# Editing a helical minibinder against a bacterial COQ10 START domain

The target was a bacterial protein annotated as a coenzyme Q-binding protein COQ10 START domain-containing protein. All structures and binding outcomes here were computed, and none has been tested by experiment.

Target sequence: MSTHTASIDVEVPLTTVYDQWTQFESFPEFMEGVERITQLDDTHTRWTVKVGPSTREFDATITEQHPDERVAWTSDDGPQHAGVITFHRLDDTTTRITAQMDIEPDGFAENVADKLGFVKRRVESDLASFKEFIERRGRETGAWRGDVQRPDA

Starting binder, 71 residues: SLRELFNYLEREGRLTPTMRRAFAKFVDEFEAYERGENVNLRELEDAFYQLVFAIRDDRELYREFFEFFLQ

Here is the predicted structure of the unmutated complex.
Amino acid sequence: MSTHTASIDVEVPLTTVYDQWTQFESFPEFMEGVERITQLDDTHTRWTVKVGPSTREFDATITEQHPDERVAWTSDDGPQHAGVITFHRLDDTTTRITAQMDIEPDGFAENVADKLGFVKRRVESDLASFKEFIERRGRETGAWRGDVQRPDA
Amino acid sequence: SLRELFNYLEREGRLTPTMRRAFAKFVDEFEAYERGENVNLRELEDAFYQLVFAIRDDRELYREFFEFFLQ
Repeated sequence: MSTHTASIDVEVPLTTVYDQWTQFESFPEFMEGVERITQLDDTHTRWTVKVGPSTREFDATITEQHPDERVAWTSDDGPQHAGVITFHRLDDTTTRITAQMDIEPDGFAENVADKLGFVKRRVESDLASFKEFIERRGRETGAWRGDVQRPDA
Repeated sequence: SLRELFNYLEREGRLTPTMRRAFAKFVDEFEAYERGENVNLRELEDAFYQLVFAIRDDRELYREFFEFFLQ
């Protein structure tokens, strides 16, 4: 199990940042290696990603969605991973985003990729690309402000 | 070293032309990375996956490559 955390400050209001992160189908606009995400229902998504010269498809479940606070998801199958995005208001026009990615490398190539820092690079690069994306737009492409709670025992 | 492994495999005639090109590129990028020469990790990552995909059907070569990294 590896955990990768990165933060970035973006010059747009908190609501704009959070709302954009509820738009999973927009993630290919700023996430490297993601070709497409299809929202299947309120909490299920289907991802098509590039791995080297190949593509892979897997489903992921949105496990938490708390307006203006956090969005979290976990893979249902395929590559084991989970993502958590948290949001902090710095002022009326500036938001801090913290991304945490937990992965379980499941093979030689994945373990070497993790060891060489490729996962961390991608998290940092994706946050930087998001900053460019949202600051250029100034507005989100849509919003879903419902609340999703983790299932509890 | 990784270059020593590459030179050995080439000397033994173990690399197809595709494998050789991918291996040579990755060795060059990895040595630059080790030297700290303003390496673009995206280029290193691309070279890594090109090599992995080029060799993955040669079980012995695949094992030898990854044993170098995981020891």

The starting design presented its third and fourth helices to the target. Binder Phe48, Tyr62, Phe66, Phe69 and Leu70 gathered around a hydrophobic patch formed by target Phe108, Ala109, Val112 and Phe118. Binder Tyr49 and Phe53 reached the target loop around Gly52 and Pro53, while binder Arg42 and Glu45 sat among the charges of target Glu32, Arg121 and Arg122. Each round was compared with the parent, the best design up to that point.

## Round 1: R42H + E45W + F48I

On binder helix 3, Arg42 had paired with target Glu32, Glu45 with target Arg121 and Arg122, and Phe48 had covered the hydrophobic patch. The variant ranked far lower and had no reliable pose. Removing salt bridges and a central aromatic ring together was probably too much.

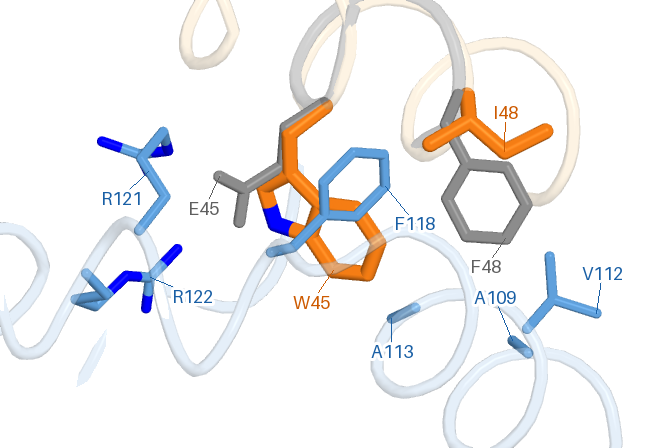
E45W and F48I laid onto the parent's pose near target Val112, Phe118, Arg121 and Arg122, with old side chains gray, new ones orange and target residues blue. Each close-up shows one of several predicted models, with close polar atoms joined by dashes; only those that persist from model to model count as bonds in the text.

## Round 2: F30Y + R42H + F69Q + L70Y

Binder Phe30 had grazed target Leu116, Arg42 had bridged to target Glu32, and Phe69 and Leu70 had rested on target Val112. Predicted binding was much weaker, again without a dependable pose. Polar glutamine may have suited the valine poorly, though His42 was also common to both rounds.

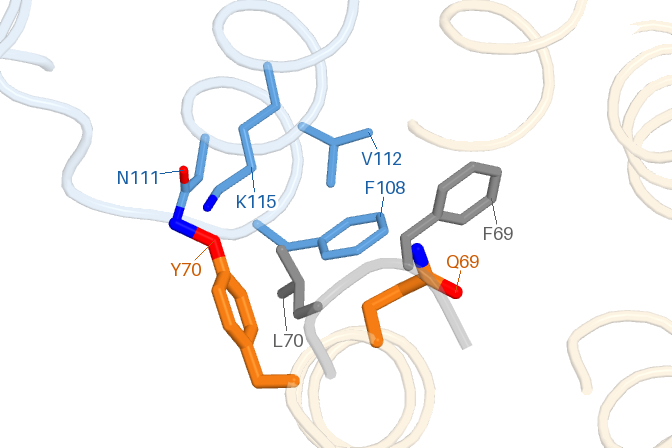
L70Y and F69Q near target Phe108, Asn111, Val112 and Lys115.

## Round 3: Y62Q + F65M

On binder helix 4, Tyr62 had touched target Phe108, while Phe65 had no steady partner. This design ranked higher and became the parent. Gln62 and Met65 both met target Phe108, and binder Phe48 gained target Ala113, although some neighboring helix 4 contacts were lost. Flexible side chains may have fitted around the target's ring more easily.

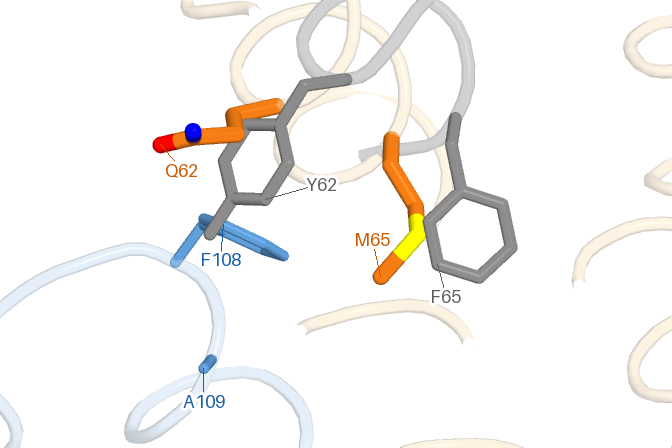
Y62Q and F65M beside target Phe108 and Ala109.

## Round 4: Y33L + R42N + L44A + L70N

Binder Tyr33 had brushed target Leu116, Leu44 had touched target Phe118, and Leu70 target Asn111 and Lys115. Binder Arg42 had paired with target Glu32 but lay near the like-charged Arg121. Predicted binding was stronger, and all four edits were carried forward.

Asn42 hydrogen-bonded to target Glu32 and Arg122, Leu33 met target Arg121, and Ala44 and Asn70 kept target Phe118 and Lys115, respectively. Binder Phe26 and Phe30 settled onto target Leu116, and Leu41 onto target Phe118. Less bulk and less repulsion plausibly let helix 2 approach, outweighing the loss of binder Glu45's salt bridge to target Arg121.

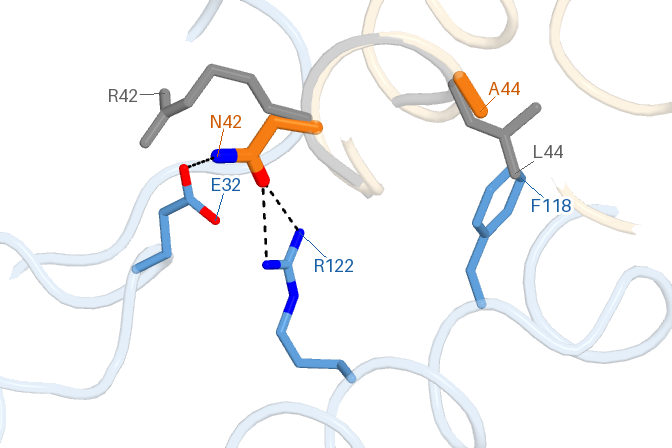
R42N and L44A near target Glu32, Phe118 and Arg122, with the old binder laid onto the new pose.

## Round 5: E37R + V52A + I55V + F66M

Binder Glu37, in a loop, had no stable contact; Val52 had touched target Ala109, and Ile55 and Phe66 target Phe108. The variant ranked higher and replaced the parent. Arg37 stayed free, Ala52 and Val55 kept their partners, and Met66 added target Val112. Binder Tyr49 gained target Ala109, and Asn70 hydrogen-bonded to target Lys115. Trimming side chains may have seated this target helix more snugly.

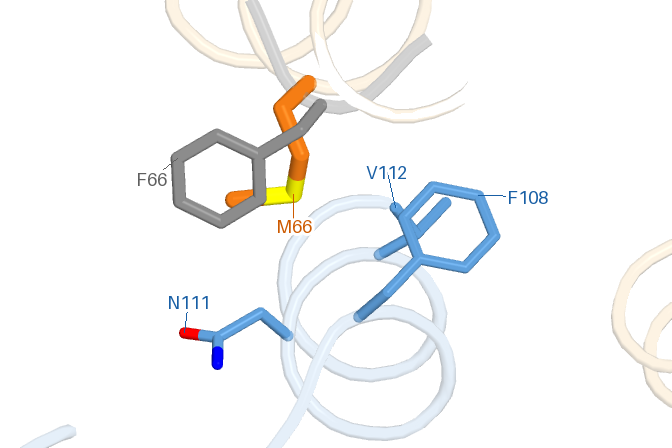
F66M against target Phe108, Asn111 and Val112.

## Round 6: Q50R + R59K + F69V

Binder Gln50 and Arg59 had lacked steady partners, while Phe69 lay against target Val112, Lys115 and Leu116. Predicted binding strengthened, making this the new parent. Val69 kept the ring's partners, Arg50 reached target Pro53, and Lys59 remained free. Binder Tyr49 gained target Ala113, while Asn70 lost its hydrogen bond. A compact hydrophobic residue apparently sufficed at position 69, but no single edit could be credited.

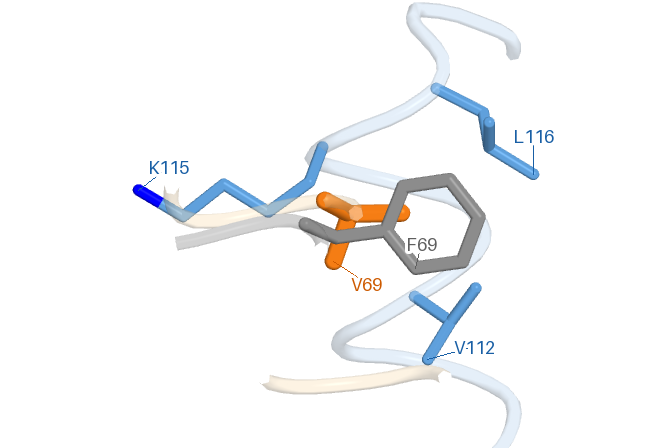
F69V beside target Val112, Lys115 and Leu116.

## Round 7: N38G + N42D

Binder loop residue Asn38 had hydrogen-bonded to target Arg121, and Asn42 to target Glu32 and Arg122. The ranking was essentially unchanged, so the parent stayed. Gly38 lost its contact, while Asp42 formed a salt bridge with target Arg122 but faced the like-charged Glu32. Attraction and repulsion may have cancelled.

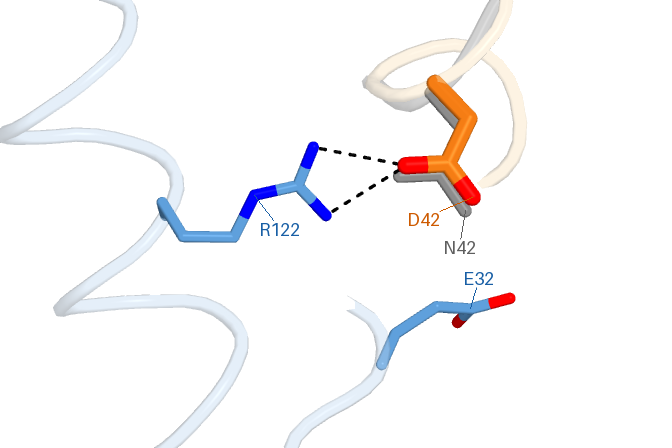
N42D near target Glu32 and Arg122.

## Round 8: N38L + L41V + R50Q + M65G

Binder Asn38 had held target Arg121, and Leu41 had spanned target Phe118, Arg121 and Arg122. Binder Arg50 had touched target Pro53, and Met65 target Phe108. Predicted binding was far weaker. Leu38 shifted to target Glu124 and Ser125, Gln50 only skimmed the proline, and Val41 and Gly65 lost their phenylalanine partners. That lost hydrophobic cover was a likely cost, and glycine could also have loosened helix 4.

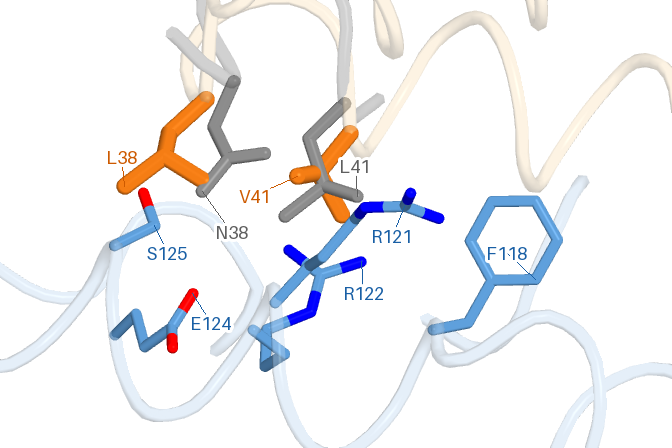
L41V and N38L near target Phe118, Arg121, Arg122, Glu124 and Ser125.

## Round 9: N38G + F48L + R50A + M65F

Binder Phe48 had stretched across the patch from target Ala109 to Phe118, while Asn38, Arg50 and Met65 met target Arg121, Pro53 and Phe108, respectively. The design ranked about level and was not adopted. Gly38 and Ala50 lost their contacts, and Leu48 fell short of target Leu116 and Phe118. New contacts, including Phe65 with target Val112 and binder Leu33 with target Phe118, may have compensated.

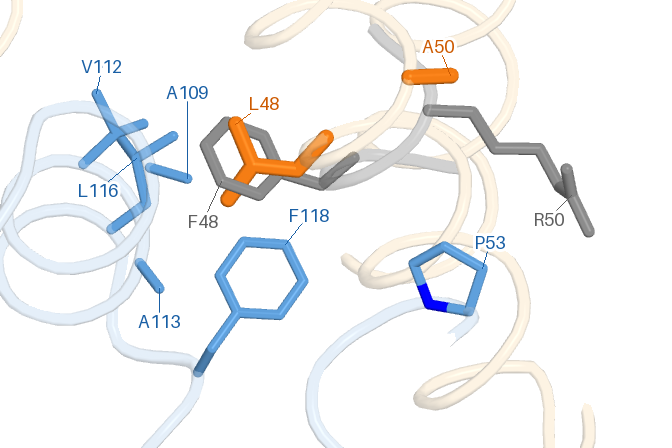
F48L and R50A near target Pro53, Ala109, Val112, Leu116 and Phe118.

## Round 10: F26V + N38E + Y49N + N70D

Binder Phe26 had covered target Leu116 and Phe118, and Tyr49 had linked the target's Val51–Pro53 stretch to Ala109 and Ala113. Binder Asn38 had bonded to target Arg121, and Asn70 had grazed target Lys115. This combination ranked far below the parent. Val26 and Glu38 lost contact, and Asn49 retained only target Gly52. Asp70's new salt bridge to the lysine apparently could not repay the loss of aromatic packing.

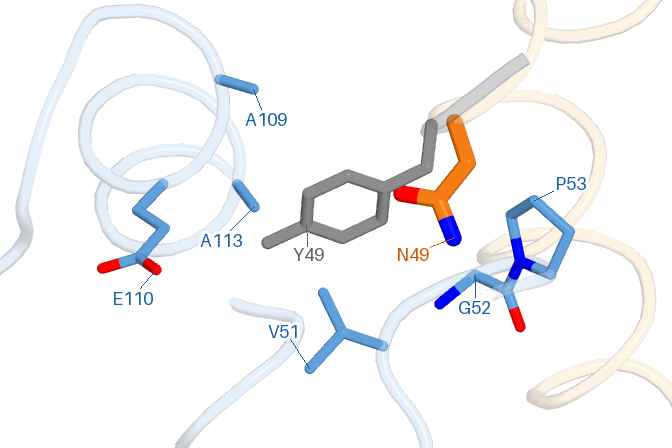
Y49N near target Val51, Gly52, Pro53, Ala109 and Ala113.

## Round 11: E45D + F48M + Q62H + V69I

Binder Glu45 had both lain against target Phe118 and paired with target Arg122. Binder Phe48 had filled the central patch, Gln62 had met target Phe108, and Val69 target Val112, Lys115 and Leu116. Predicted binding weakened sharply. His62 and Ile69 kept their partners, but Met48 lost target Leu116. Asp45 kept the salt bridge yet lost target Phe118, as did binder Leu41, suggesting that glutamate's length mattered alongside its charge.

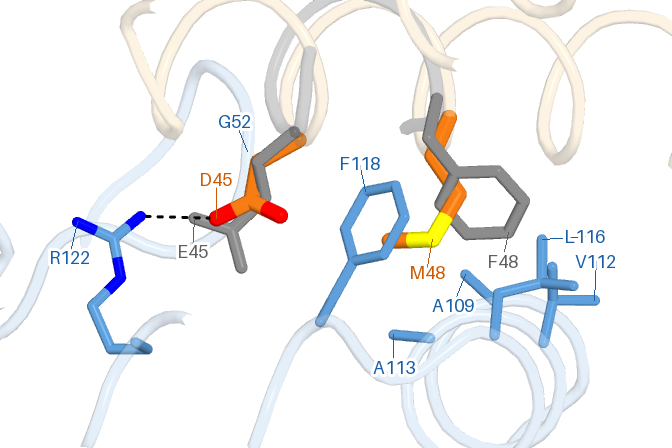
F48M and E45D near target Val112, Leu116, Phe118 and Arg122.

## Round 12: E34P + N38E + L41A + E45Q

Binder Glu34 and Asn38 had bordered target Arg121, while Leu41 and Glu45 shared target Phe118 and Arg122. The variant ranked much lower. Pro34 made no contact, Glu38 only faint ones, and Ala41 kept just target Arg121. Gln45 still touched the phenylalanine but traded its salt bridge for a hydrogen bond. Thinner packing, lost charge pairing and a proline in helix 2 could each have contributed.

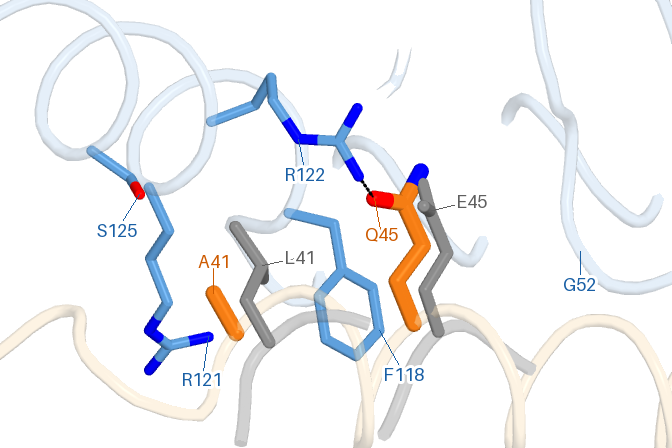
L41A and E45Q near target Phe118, Arg121 and Arg122.

## Round 13: L33Q + E34D + N38E + F48L

Binder Leu33 and Asn38 had engaged target Arg121, with Glu34 at its fringe, and Phe48 had spanned the patch. Predicted binding was weaker. Gln33, Asp34 and Glu38 made no steady contacts, and Leu48 held only target Val112 and Ala113. Leu48 had been tolerated in round 9, perhaps because Leu33 and Phe65 were there to compensate.

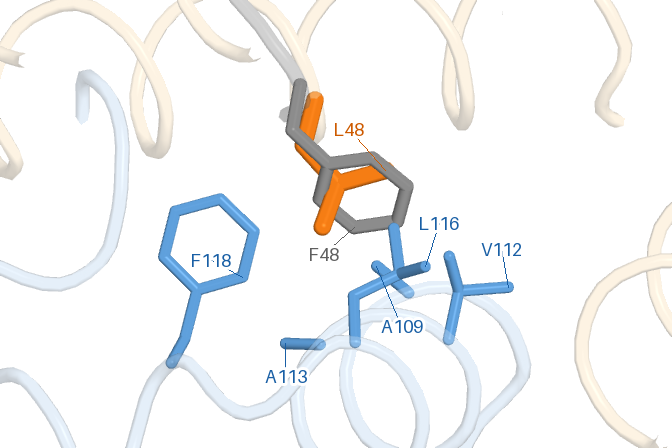
F48L among target Ala109, Val112, Ala113, Leu116 and Phe118.

## Round 14: E34D + N38Y + A52L

Binder Glu34 had skimmed target Arg121, Asn38 had bonded to it, and Ala52 had faced target Ala109. The design ranked far lower. Asp34 gained a salt bridge to the arginine, while Tyr38 lost contact. Leu52 added target Phe108, but binder Phe48 and Tyr49 both lost target Ala109, as though the larger residue had wedged the helices apart.

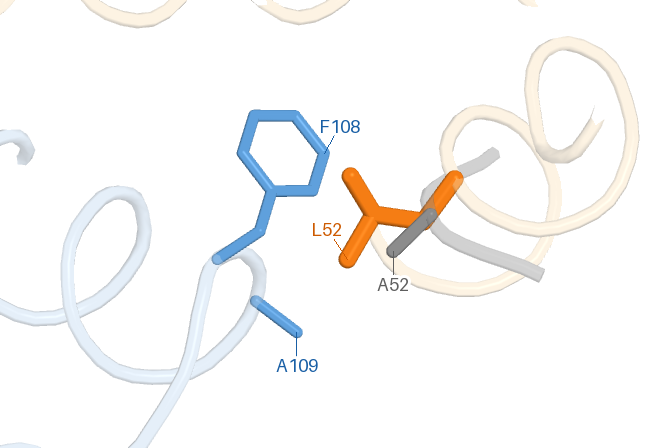
A52L against target Phe108 and Ala109.

## Round 15: F26Y + D46M

Binder Phe26 had rested on target Leu116 and Phe118, and Asp46 had paired with target Lys50 beside Gly52. Predicted binding came out much weaker. Tyr26 lost the leucine, and Met46 exchanged the salt bridge for contact with target Pro53, which binder Arg50 lost. Either a hydroxyl in hydrophobic surroundings or the missing charge pair could explain the drop.

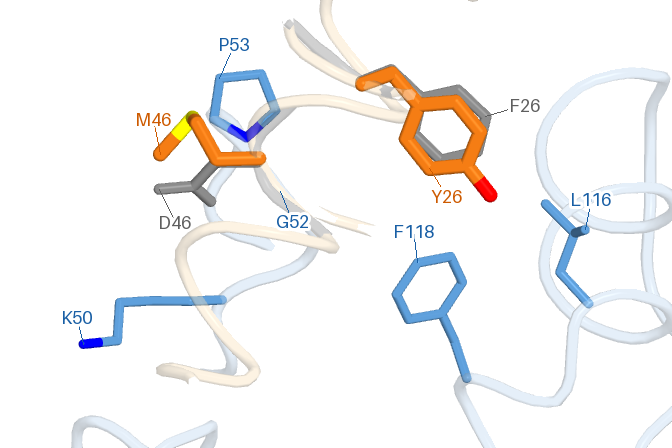
D46M and F26Y near target Lys50, Pro53, Leu116 and Phe118.

## Round 16: F26W + L33F + E45R + F48W

Binder Phe26 and Phe48 had shared target Leu116 and Phe118, Leu33 had touched target Arg121, and Glu45 had paired with target Arg122. The ranking fell steeply. Phe33 gained target Phe118 as Trp26 lost it, and Trp48 hydrogen-bonded to the backbone of target Ala109 but lost Leu116. The salt bridges from binder positions 45 and 46 disappeared. Crowding and a positive charge near the target's arginines were plausible causes.

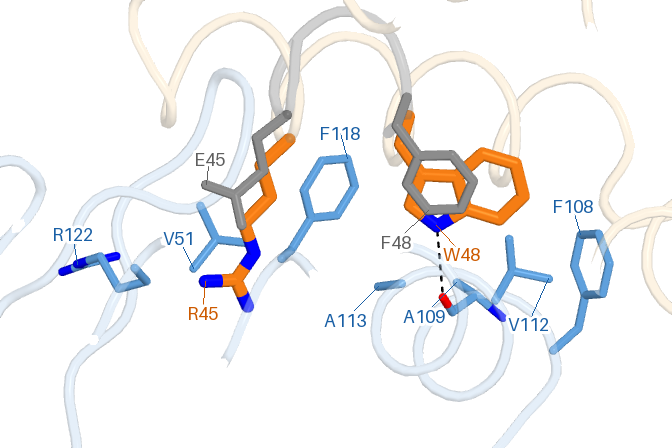
F48W and E45R near target Ala109, Val112, Phe118 and Arg122.

## Round 17: F30Y + N38G + N42S + Q62R

Binder Phe30 had lain on target Leu116 and Phe118, and Gln62 on target Phe108. Binder Asn38 had bonded to target Arg121, and Asn42 to target Glu32 and Arg122. Predicted binding hardly moved, and the parent was retained. Gly38 lost contact, but Ser42 and Arg62 kept their partners. Tyr30 preserved the packing and hydrogen-bonded to the backbone of target Leu116, which perhaps just repaid the cost of burying its hydroxyl.

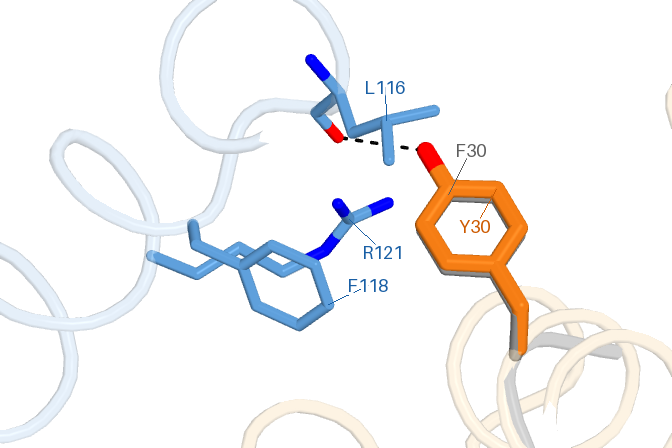
F30Y near target Leu116, Phe118 and Arg121.

## Round 18: Y8S + E12R + F30Y + L51F

Binder Tyr8, Glu12 and Leu51 had no steady target contacts, whereas Phe30 covered target Leu116 and Phe118. The variant ranked alongside the parent without displacing it. Tyr30 repeated its backbone hydrogen bond, and the other replacements stayed out of the interface. Position 30 seemed to accept either ring.

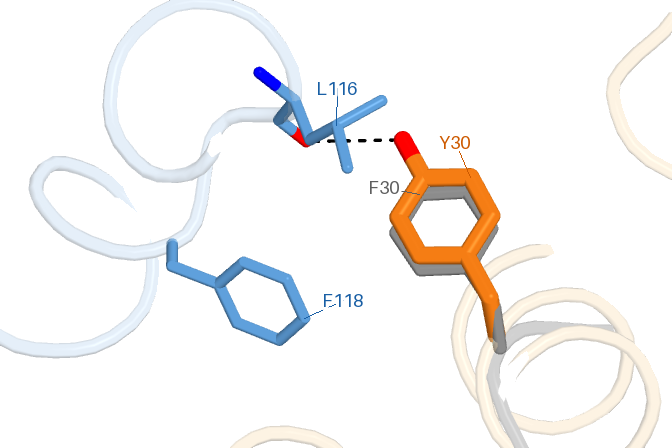
F30Y against target Leu116 and Phe118.

## Round 19: F26Y + E34N + V69T

Binder Phe26 had met target Leu116 and Phe118, Glu34 had brushed target Arg121, and Val69 had touched target Val112, Lys115 and Leu116. Predicted binding was far weaker. Asn34 hydrogen-bonded to the arginine and Thr69 kept its partners, but Tyr26 again lost target Leu116. The repeat cast suspicion on Tyr26, though threonine also brought a hydroxyl to a hydrophobic surface.

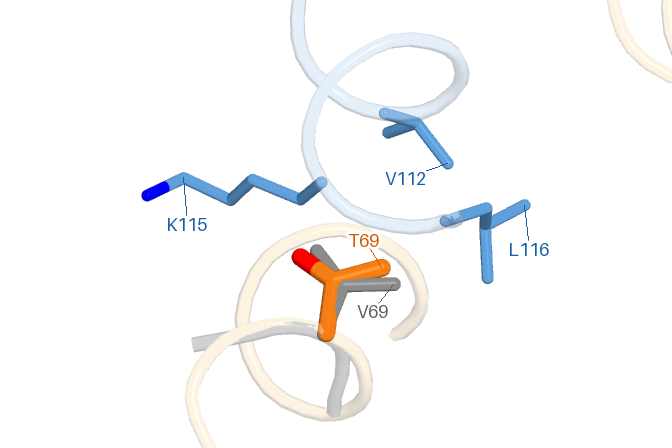
V69T beside target Val112, Lys115 and Leu116.

## What this target wants from a binder

The best design came from round 6 and combined the edits of rounds 3 through 6. It ranked far above the start, with a confidently modeled interface.

Final binder: SLRELFNYLEREGRLTPTMRRAFAKFVDEFEALERGRNVNLNEAEDAFYRLAFAVRDDKELQREMMEFVNQ

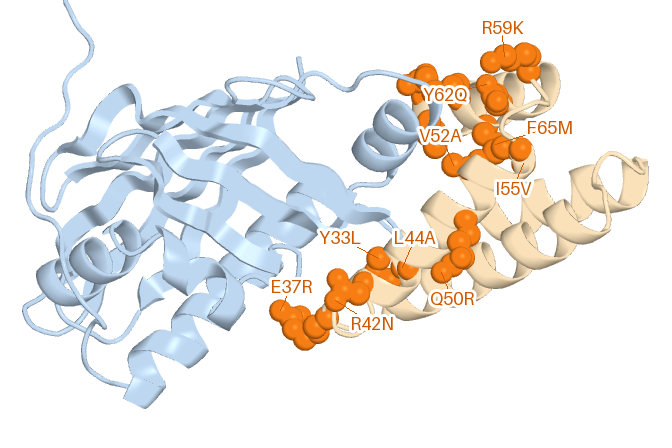
The final complex, with the target pale blue, the binder pale orange and side chains that differ from the start as orange spheres.

The predictions favor close hydrophobic cover of the target from Phe108 to Phe118. Binder Phe48 sat at the center, with Phe26, Phe30 and Leu41 around target Leu116 and Phe118, and Tyr49 linking the patch to the target's Gly52 loop. Tyrosine was tolerated at binder position 30, but every variant that replaced Phe26, Leu41 or Tyr49 ranked far lower. Around these anchors, the models favor compact or flexible residues: binder Ala44, Ala52, Val55, Met65, Met66 and Val69.

At the polar rim, the predictions favor a glutamate at binder position 45, long enough to cross target Phe118 and pair with target Arg122, and an aspartate at 46 for target Lys50. Binder position 42, between opposite target charges, accepted asparagine, serine or aspartate. Position 38 accepted asparagine or glycine, whereas larger residues there appeared only in lower-ranked designs.

The models argue against bulk at binder position 52, hydroxyls at 26 or 69, and trading hydrophobic packing for peripheral salt bridges. Because edits always came in groups, these preferences remain inferences from the overall pattern.